Researcher: The target is a thioesterase from Planctomycetia.

Target sequence: MGFEVQPGGVGEAHIELKCGSHLHNPMHRVHGGAIAALADAAMGIAFGRTLLDDEDFSTIEMKVNFLRPVKDGVITAEAKVLERGLRIGFVECTIRNARGKRVATGSCTCTVISN

Starting minibinder sequence: SRSFSAFLLSIILRLLVALAFGFGGEKDLEKFASRAKSVFPDATIKLEKLSDNEYKFTIEFPDFEAEIYYNRNKNEIRMTSDDFEIILRLDRSE

Folding the sequences together gives this model.
Amino acid sequence: MGFEVQPGGVGEAHIELKCGSHLHNPMHRVHGGAIAALADAAMGIAFGRTLLDDEDFSTIEMKVNFLRPVKDGVITAEAKVLERGLRIGFVECTIRNARGKRVATGSCTCTVISN
Amino acid sequence: SRSFSAFLLSIILRLLVALAFGFGGEKDLEKFASRAKSVFPDATIKLEKLSDNEYKFTIEFPDFEAEIYYNRNKNEIRMTSDDFEIILRLDRSE
């Protein structure tokens, strides 16, 4: 494998989730828990891609802001590691609907665990 | 159905995280199975090679089944079940 260094693959994640009625709360909107879980997964993948083979990580803090309700359709999470220090990382995530509107944002702080 | 919850989705998405770290090449498939089994000790996991560039994993729980397709040409993992579809892109340089 003769790859040149690629800035776009490491520290980033893109997840699409097709939402249906099984994810709805009683008011026929996608549960905030499902949106938060999507953000958590996207940020975890983004940060995990920065780890060395002998490293692991743990999320020590996460915040999600819910900006717009979601009824149906595809939502897309984009996460990016903003800082990756020796022991501490910071990750952000934006979730958009099919019309490109921001439905949620997230951020987290991760700690690197050396094995 | 109302039985599929945010908690179950969270568990499934954590499996997707484990899979993303396992999809470096064919030699990492055993690491994938080990990680998935550690996350879901009660799950049955089956791996099939569909072609030179596509793999299928089936994960069965007592009340739930998901199919996971890895496409090497697209650098993409697609997870499907009756109630949802998740697409993870592994490489964004294109």

All structures and binding effects here come from computation rather than measurement.

Explain what the binder substitutions L9E, L13T and L16Y do to binding.

Modeller: They are predicted to impair it severely. In the binder's first helix, L9 packs against target L17 and A34, and L13 against target A37 and A41, while position 16 has no steady contact. The variant cannot be placed reliably, plausibly because a charge and a small polar group suit this hydrophobic surface poorly.

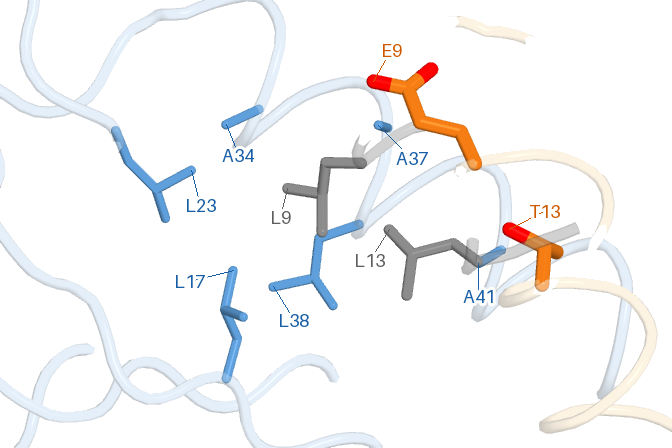
L9E and L13T overlaid on the earlier pose near target L17, A34, A37 and A41, with old side chains gray, new ones orange and target residues blue. Each close-up shows one of several predicted models, with close polar atoms joined by dashes; the description keeps to bonds found in a majority of the models.

Researcher: Can F4G, I86S and L88Y be regarded as beneficial?

Modeller: No, they are predicted to be very detrimental, leaving no dependable pose. On the binder's fifth strand, I86 rests on target L17, and L88 on target I15 and I45. Serine gives up hydrophobic surface and tyrosine may crowd its neighbours. Binder F4 has no steady contact, but glycine could loosen its helix.

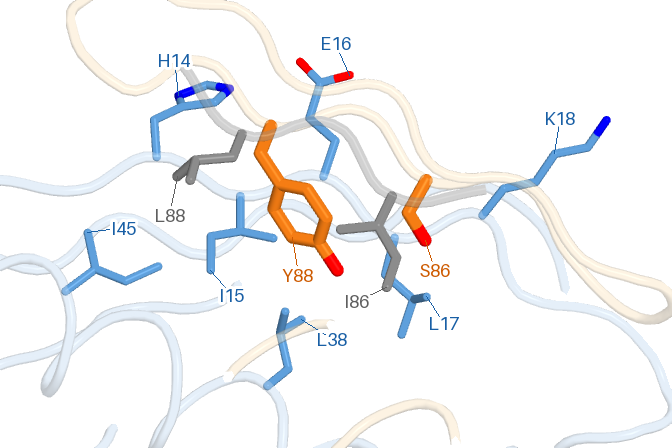
L88Y and I86S overlaid on the earlier pose near target I15, L17 and I45.

Researcher: Pick the word for binding with L16R, V17M and F84W: stronger or weaker?

Modeller: Much weaker, by prediction, with no settled placement. Binder V17 sits against target A41 and I45, binder F84 only grazes target L17 and K18, and binder L16 has no steady partner. All the replacements are larger, so crowding is possible.

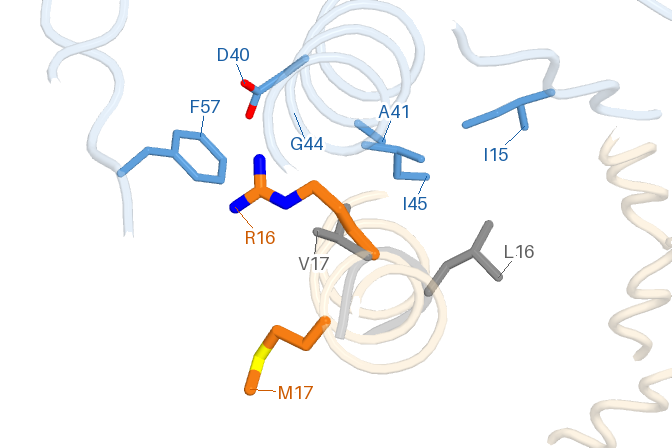
V17M and L16R overlaid on the earlier pose near target I15, A41 and I45.

Researcher: Explain what R14N, F84N and L88V do.

Modeller: They impair predicted binding, and the pose becomes uncertain. Binder R14 merely brushes target D40, and F84's contacts are also light. Valine shortens the binder side chain facing target I15 and I45, but the cause cannot be singled out.

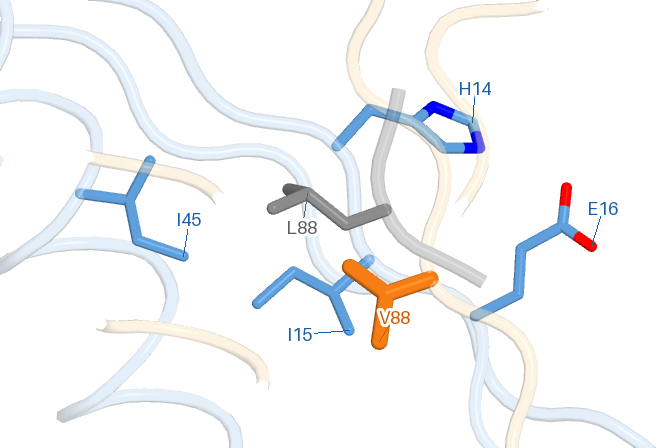
L88V overlaid on the earlier pose near target I15 and I45.

Researcher: Can F4Y, L88F and L90F be regarded as beneficial?

Modeller: No, they are computed to be detrimental, and no convincing complex forms. Binder position 4 has no steady contact, and L90 hydrogen-bonds to target R49 through its backbone, which needs no particular side chain. As with tyrosine, a ring at binder position 88 may be too bulky beside target I15 and I45.

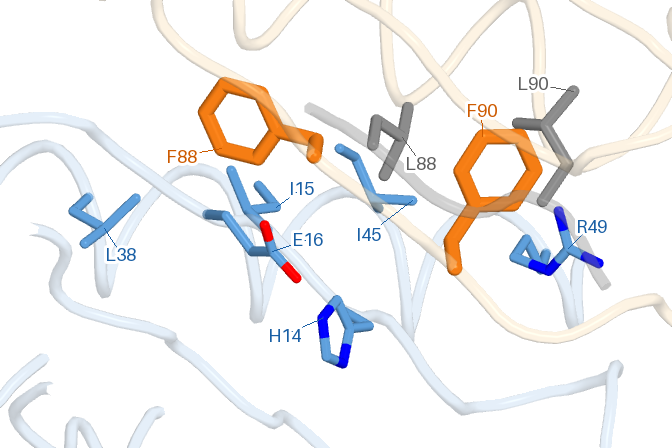
L88F and L90F overlaid on the earlier pose near target I15, I45 and R49.

Researcher: With F84S, L90E and R92K, is binding stronger or weaker?

Modeller: Weaker in the prediction, without a trustworthy pose. Binder R92 lies against target H14, and lysine lacks its flat guanidinium group. The other substitutions replace hydrophobic side chains on the binder's strand with polar ones, which might unsettle it. The starting design remains the working design.

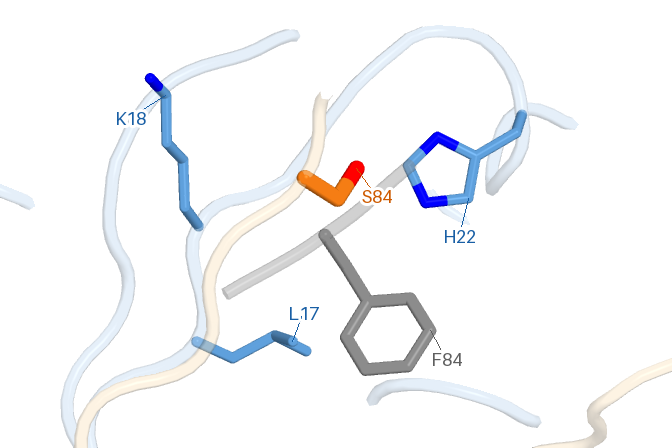
F84S overlaid on the earlier pose near target L17, K18 and H22.

Researcher: Explain what R2P, A6L and S93K do.

Modeller: They greatly enhance predicted binding, and this becomes the working design. Binder A6 packs only on target A34, whereas leucine also reaches target L23, H31 and G33. Filling that space is a likely contributor, though no step tests it alone. Binder P2, like the arginine, barely meets the target, and position 93 still has no steady contact. Elsewhere, binder F21 gains packing on target L51, binder F84 on target L23, and binder R35 forms a salt bridge with target D56.

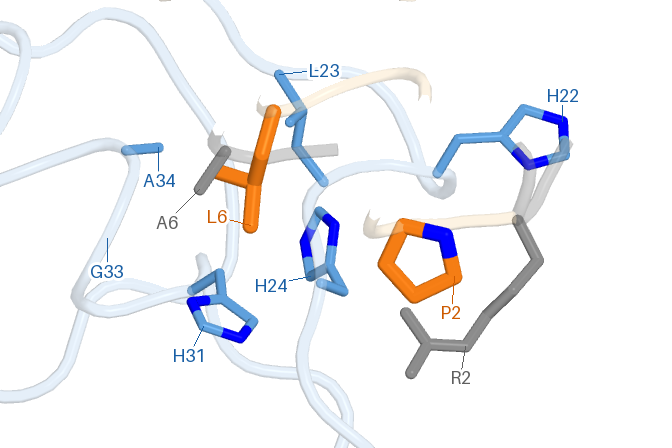
A6L and R2P near target H22, L23, H24, H31, G33 and A34.

Researcher: Can L6I, R89N and R92K be regarded as beneficial?

Modeller: No, the predicted harm is large. Isoleucine at binder position 6 keeps target H31 and G33 but misses L23 and A34, perhaps because it branches closer to the backbone. Binder S5 also loses target L23. Binder N89 retains the backbone hydrogen bond and packing with target H14, while K92 loses a faint touch on target E12.

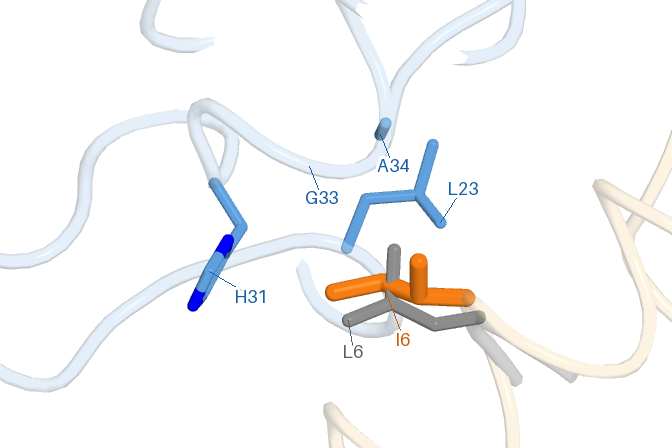
L6I near target L23, H31, G33 and A34.

Researcher: Stronger or weaker with A20K, F21V and R35E?

Modeller: Far weaker, as modelled. Binder A20 fits against target I45, while lysine finds no steady partner. Binder V21 only skims target I45, where phenylalanine packed on L51. Reversing the charge at binder position 35 removes the salt bridge with target D56. The pose shifts, and binder S5 and L6 leave target L23.

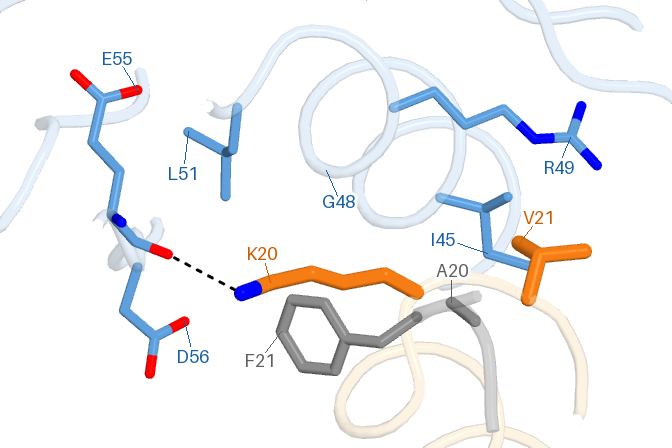
F21V and A20K near target I45, G48 and L51, with the old binder overlaid on the new pose.

Researcher: Explain what F23D, L88V and E94N do.

Modeller: They enhance computed binding and join the working design. Binder V88 still packs on target I15 and I45, so valine is tolerated here despite its earlier appearance in a weaker variant. Binder position 23 has no steady contact either way, and N94 now brushes target G8, G9 and V10. Binder K93 gains packing on target R49, but the salt bridge to target D56 goes, as does binder F84's packing on target L17. These contacts do not clearly explain the gain.

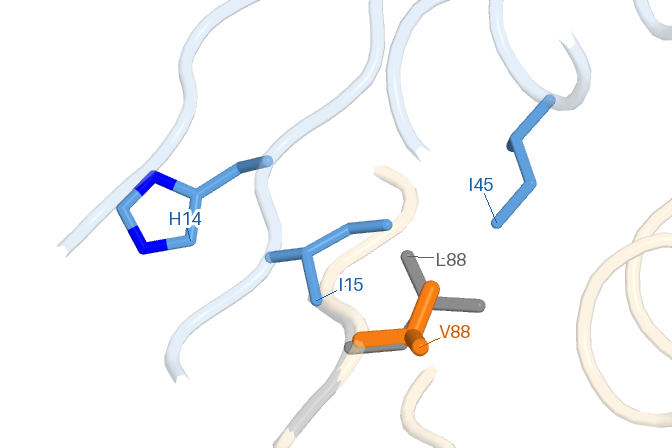
L88V near target H14, I15 and I45.

Researcher: Can L9K, E85R and R92K be regarded as beneficial?

Modeller: No, they are expected to be highly detrimental, and the pose is unreliable. Lysine puts a charge where binder L9 covers target L17 and A34. Binder E85 pairs backbones with target K18, whose positive charge might repel an arginine. Binder R92's hydrogen bond to target R49 uses its backbone, so that substitution is harder to judge.

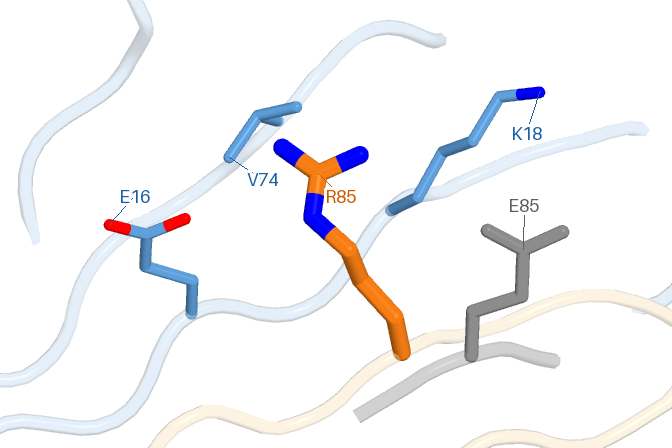
E85R near target E16, K18 and V74.

Researcher: Stronger or weaker with L13V, F21Y and F84V?

Modeller: Predicted binding is much weaker. Binder V13 keeps target A41 but not A37, and binder Y21 keeps target G48 but not F57. At binder position 84, valine meets target H22 instead of L23. The pose moves, with binder V17 leaving target A41 and I45. The shorter valines may no longer seat the binder properly.

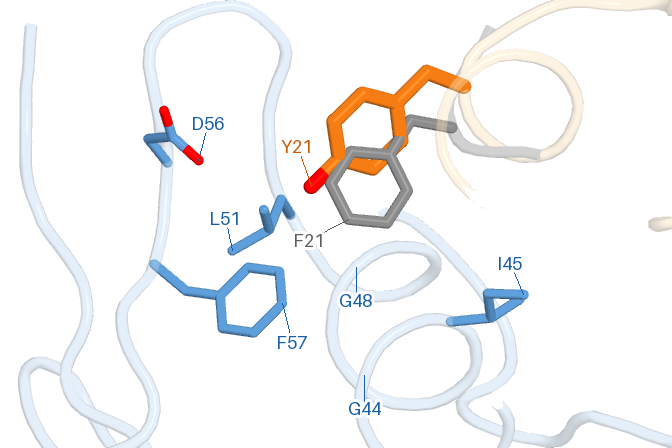
F21Y near target I45, G48 and F57.

Researcher: Explain what S5A, F21I and I87T do.

Modeller: They impair modelled binding. Binder A5 only grazes target H22 and L23, where serine packed, while I21 preserves the contacts with target G48 and F57. Binder position 87 switches its backbone partner from target E16 to K18, and binder R89 now pairs with target E16. This suggests the strand has slipped along the target's edge, and binder L6 and F84 both lose target L23.

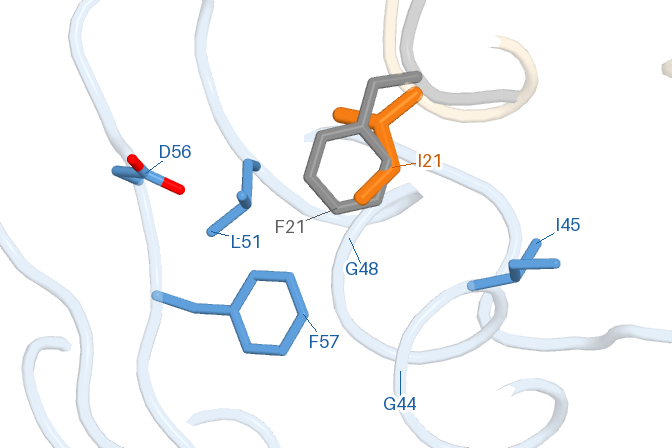
F21I near target I45, G48 and F57.

Researcher: Can V17S, F21M and F40L be regarded as beneficial?

Modeller: Yes, they are predicted to be beneficial, and the working design takes them on. Binder S17 keeps target I45 but drops A41, and binder M21 keeps target G48 but drops F57. Binder position 40, in a loop, has no steady contact before or after, and K93 leaves target R49. A small serine and flexible methionine might let the helix settle more comfortably, but the contacts alone do not account for the improvement.

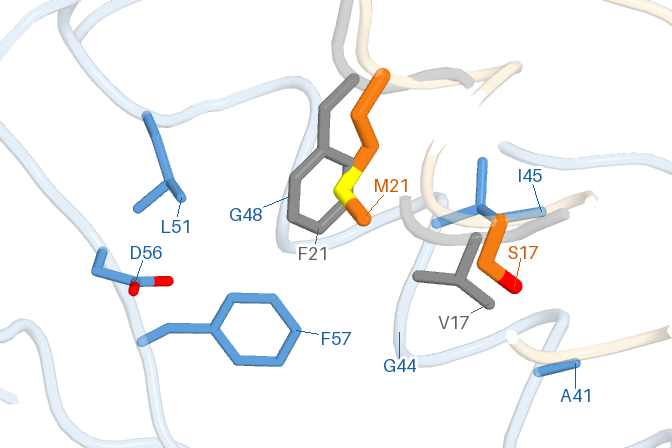
F21M and V17S near target A41, I45, G48 and F57.

Researcher: Stronger or weaker with P2H, L9V and N94Y?

Modeller: Much weaker, according to the prediction. Binder V9 packs on target L23 instead of L17 and A34, and binder S5 and L6 both lose that same L23. Valine may be too short to hold the helix in place. Binder H2 makes only glancing contacts, as proline does, and Y94 loses a light touch on target V10.

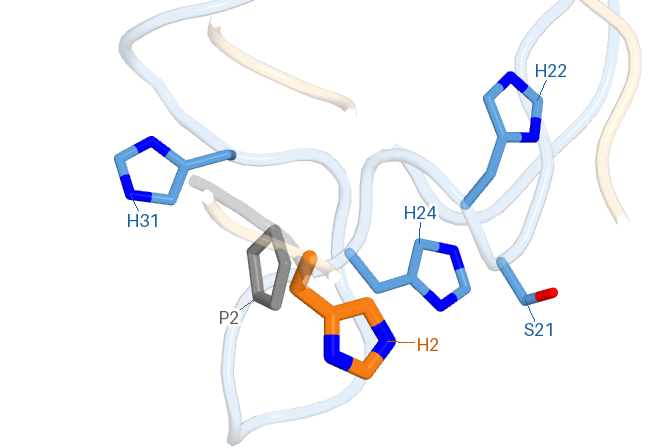
P2H near target S21, H22, H24 and H31.

Researcher: Explain what P2Y, F84E and K93S do.

Modeller: They sharply impair predicted binding. Tyrosine turns binder position 2's slight contact into packing on target H24, N25, P26 and H31. However, binder E84 meets target H22 instead of L23, the pose shifts, and binder S5 and L6 also leave target L23. Position 93 stays without a steady partner. The new packing apparently cannot make up for uncovering that hydrophobic leucine.

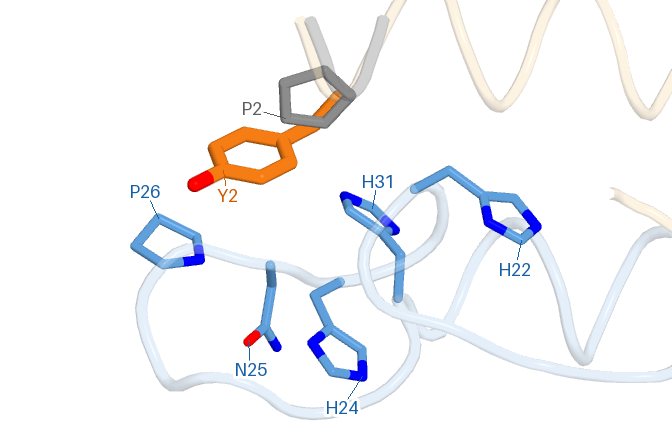
P2Y near target H24, N25, P26 and H31.

Researcher: Can L9F, A20R and L90N be regarded as beneficial?

Modeller: No, they are computed to be strongly detrimental despite added contacts. Binder F9 adds target L23 and A37 to L17 and A34. Binder R20 leaves target I45 for L51 and the backbone of E55, and binder N90 hydrogen-bonds to target R49, which leucine only brushed. Meanwhile binder S5 loses target L23 and binder M21 loses target G48, so the larger side chains may be displacing the helix.

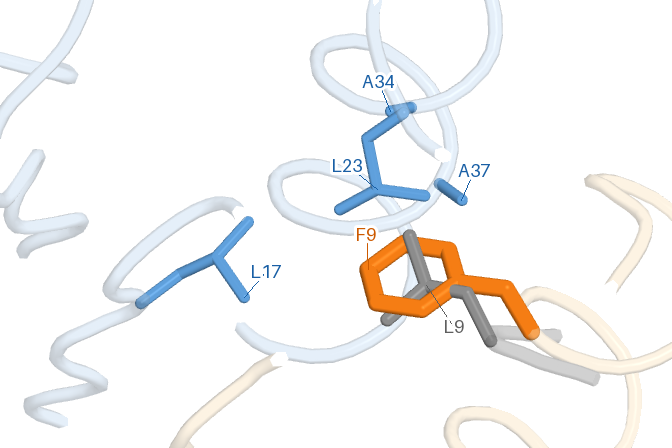
L9F near target L17, L23, A34 and A37.

Researcher: Stronger or weaker with A20K, E85A and D91A?

Modeller: Far weaker by prediction. Binder K20 trades packing on target I45 for faint touches on target L52, D53 and E55. Binder S17, M21 and I86 lose target I45, G48 and L17, respectively. Binder A85 keeps its backbone bond to target K18, and position 91 still just grazes target R49. As before, a long, charged side chain seems a poor fit at position 20.

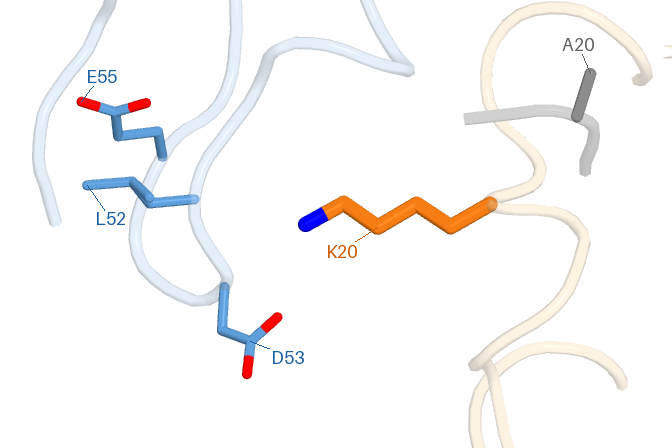
A20K near target L52, D53 and E55, with the old binder overlaid on the new pose.

Researcher: Explain what L13W, E85Q and D91Q do.

Modeller: They severely impair predicted binding, and no clear pose emerges. Tryptophan is probably too large where binder L13 lies against target A37 and A41. The glutamines remove negative charges near target K18 and R49, which could also matter.

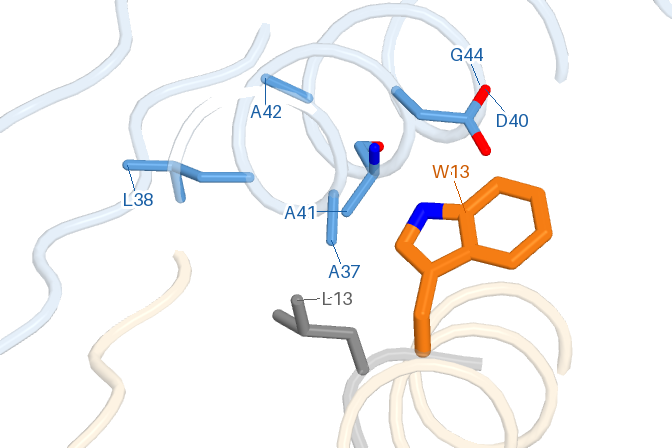
L13W near target A37, L38 and A41.

Researcher: Which design is best overall, and what does this target want from a binder?

Modeller: The best carries R2P, A6L, V17S, F21M, F23D, F40L, L88V, S93K and E94N. It is predicted to bind far better than the start, with a confidently modelled interface.

Final sequence: SPSFSLFLLSIILRLLSALAMGDGGEKDLEKFASRAKSVLPDATIKLEKLSDNEYKFTIEFPDFEAEIYYNRNKNEIRMTSDDFEIIVRLDRKN

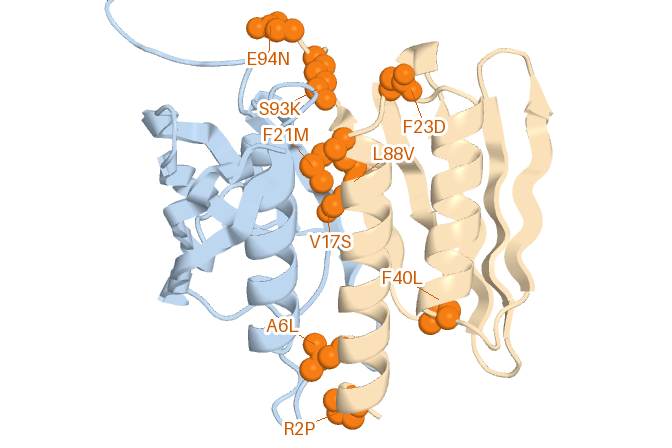
The final complex, with the target pale blue, the binder pale orange and side chains that differ from the start as orange spheres.

The predictions favor a helix lying on the target's hydrophobic surface beside a strand paired with its edge. On the binder's helix, they favor leucine at position 6 against target L23, H31, G33 and A34, at 9 against target L17 and A34, and at 13 against target A37 and A41. Small residues suit binder positions 17 and 20 beside target I45, and methionine suits 21 over target G48.

On and just before the strand, they favor backbone hydrogen bonds from binder D83, E85, I87 and R89 to target G20, K18, E16 and H14, respectively, with binder R89 also forming a salt bridge to target E16. Binder I86 and V88 supply aliphatic packing on target L17 and I15. Binder S5, L6 and F84 cover target L23, and lost packing there recurs in variants predicted to be weaker.

Because substitutions come in groups, the cautions are inferences. The predictions disfavor charged, shorter or aromatic replacements for the leucines at binder positions 9 and 13, long basic residues at 20, rings at 88, and extra contacts gained at the cost of the existing fit.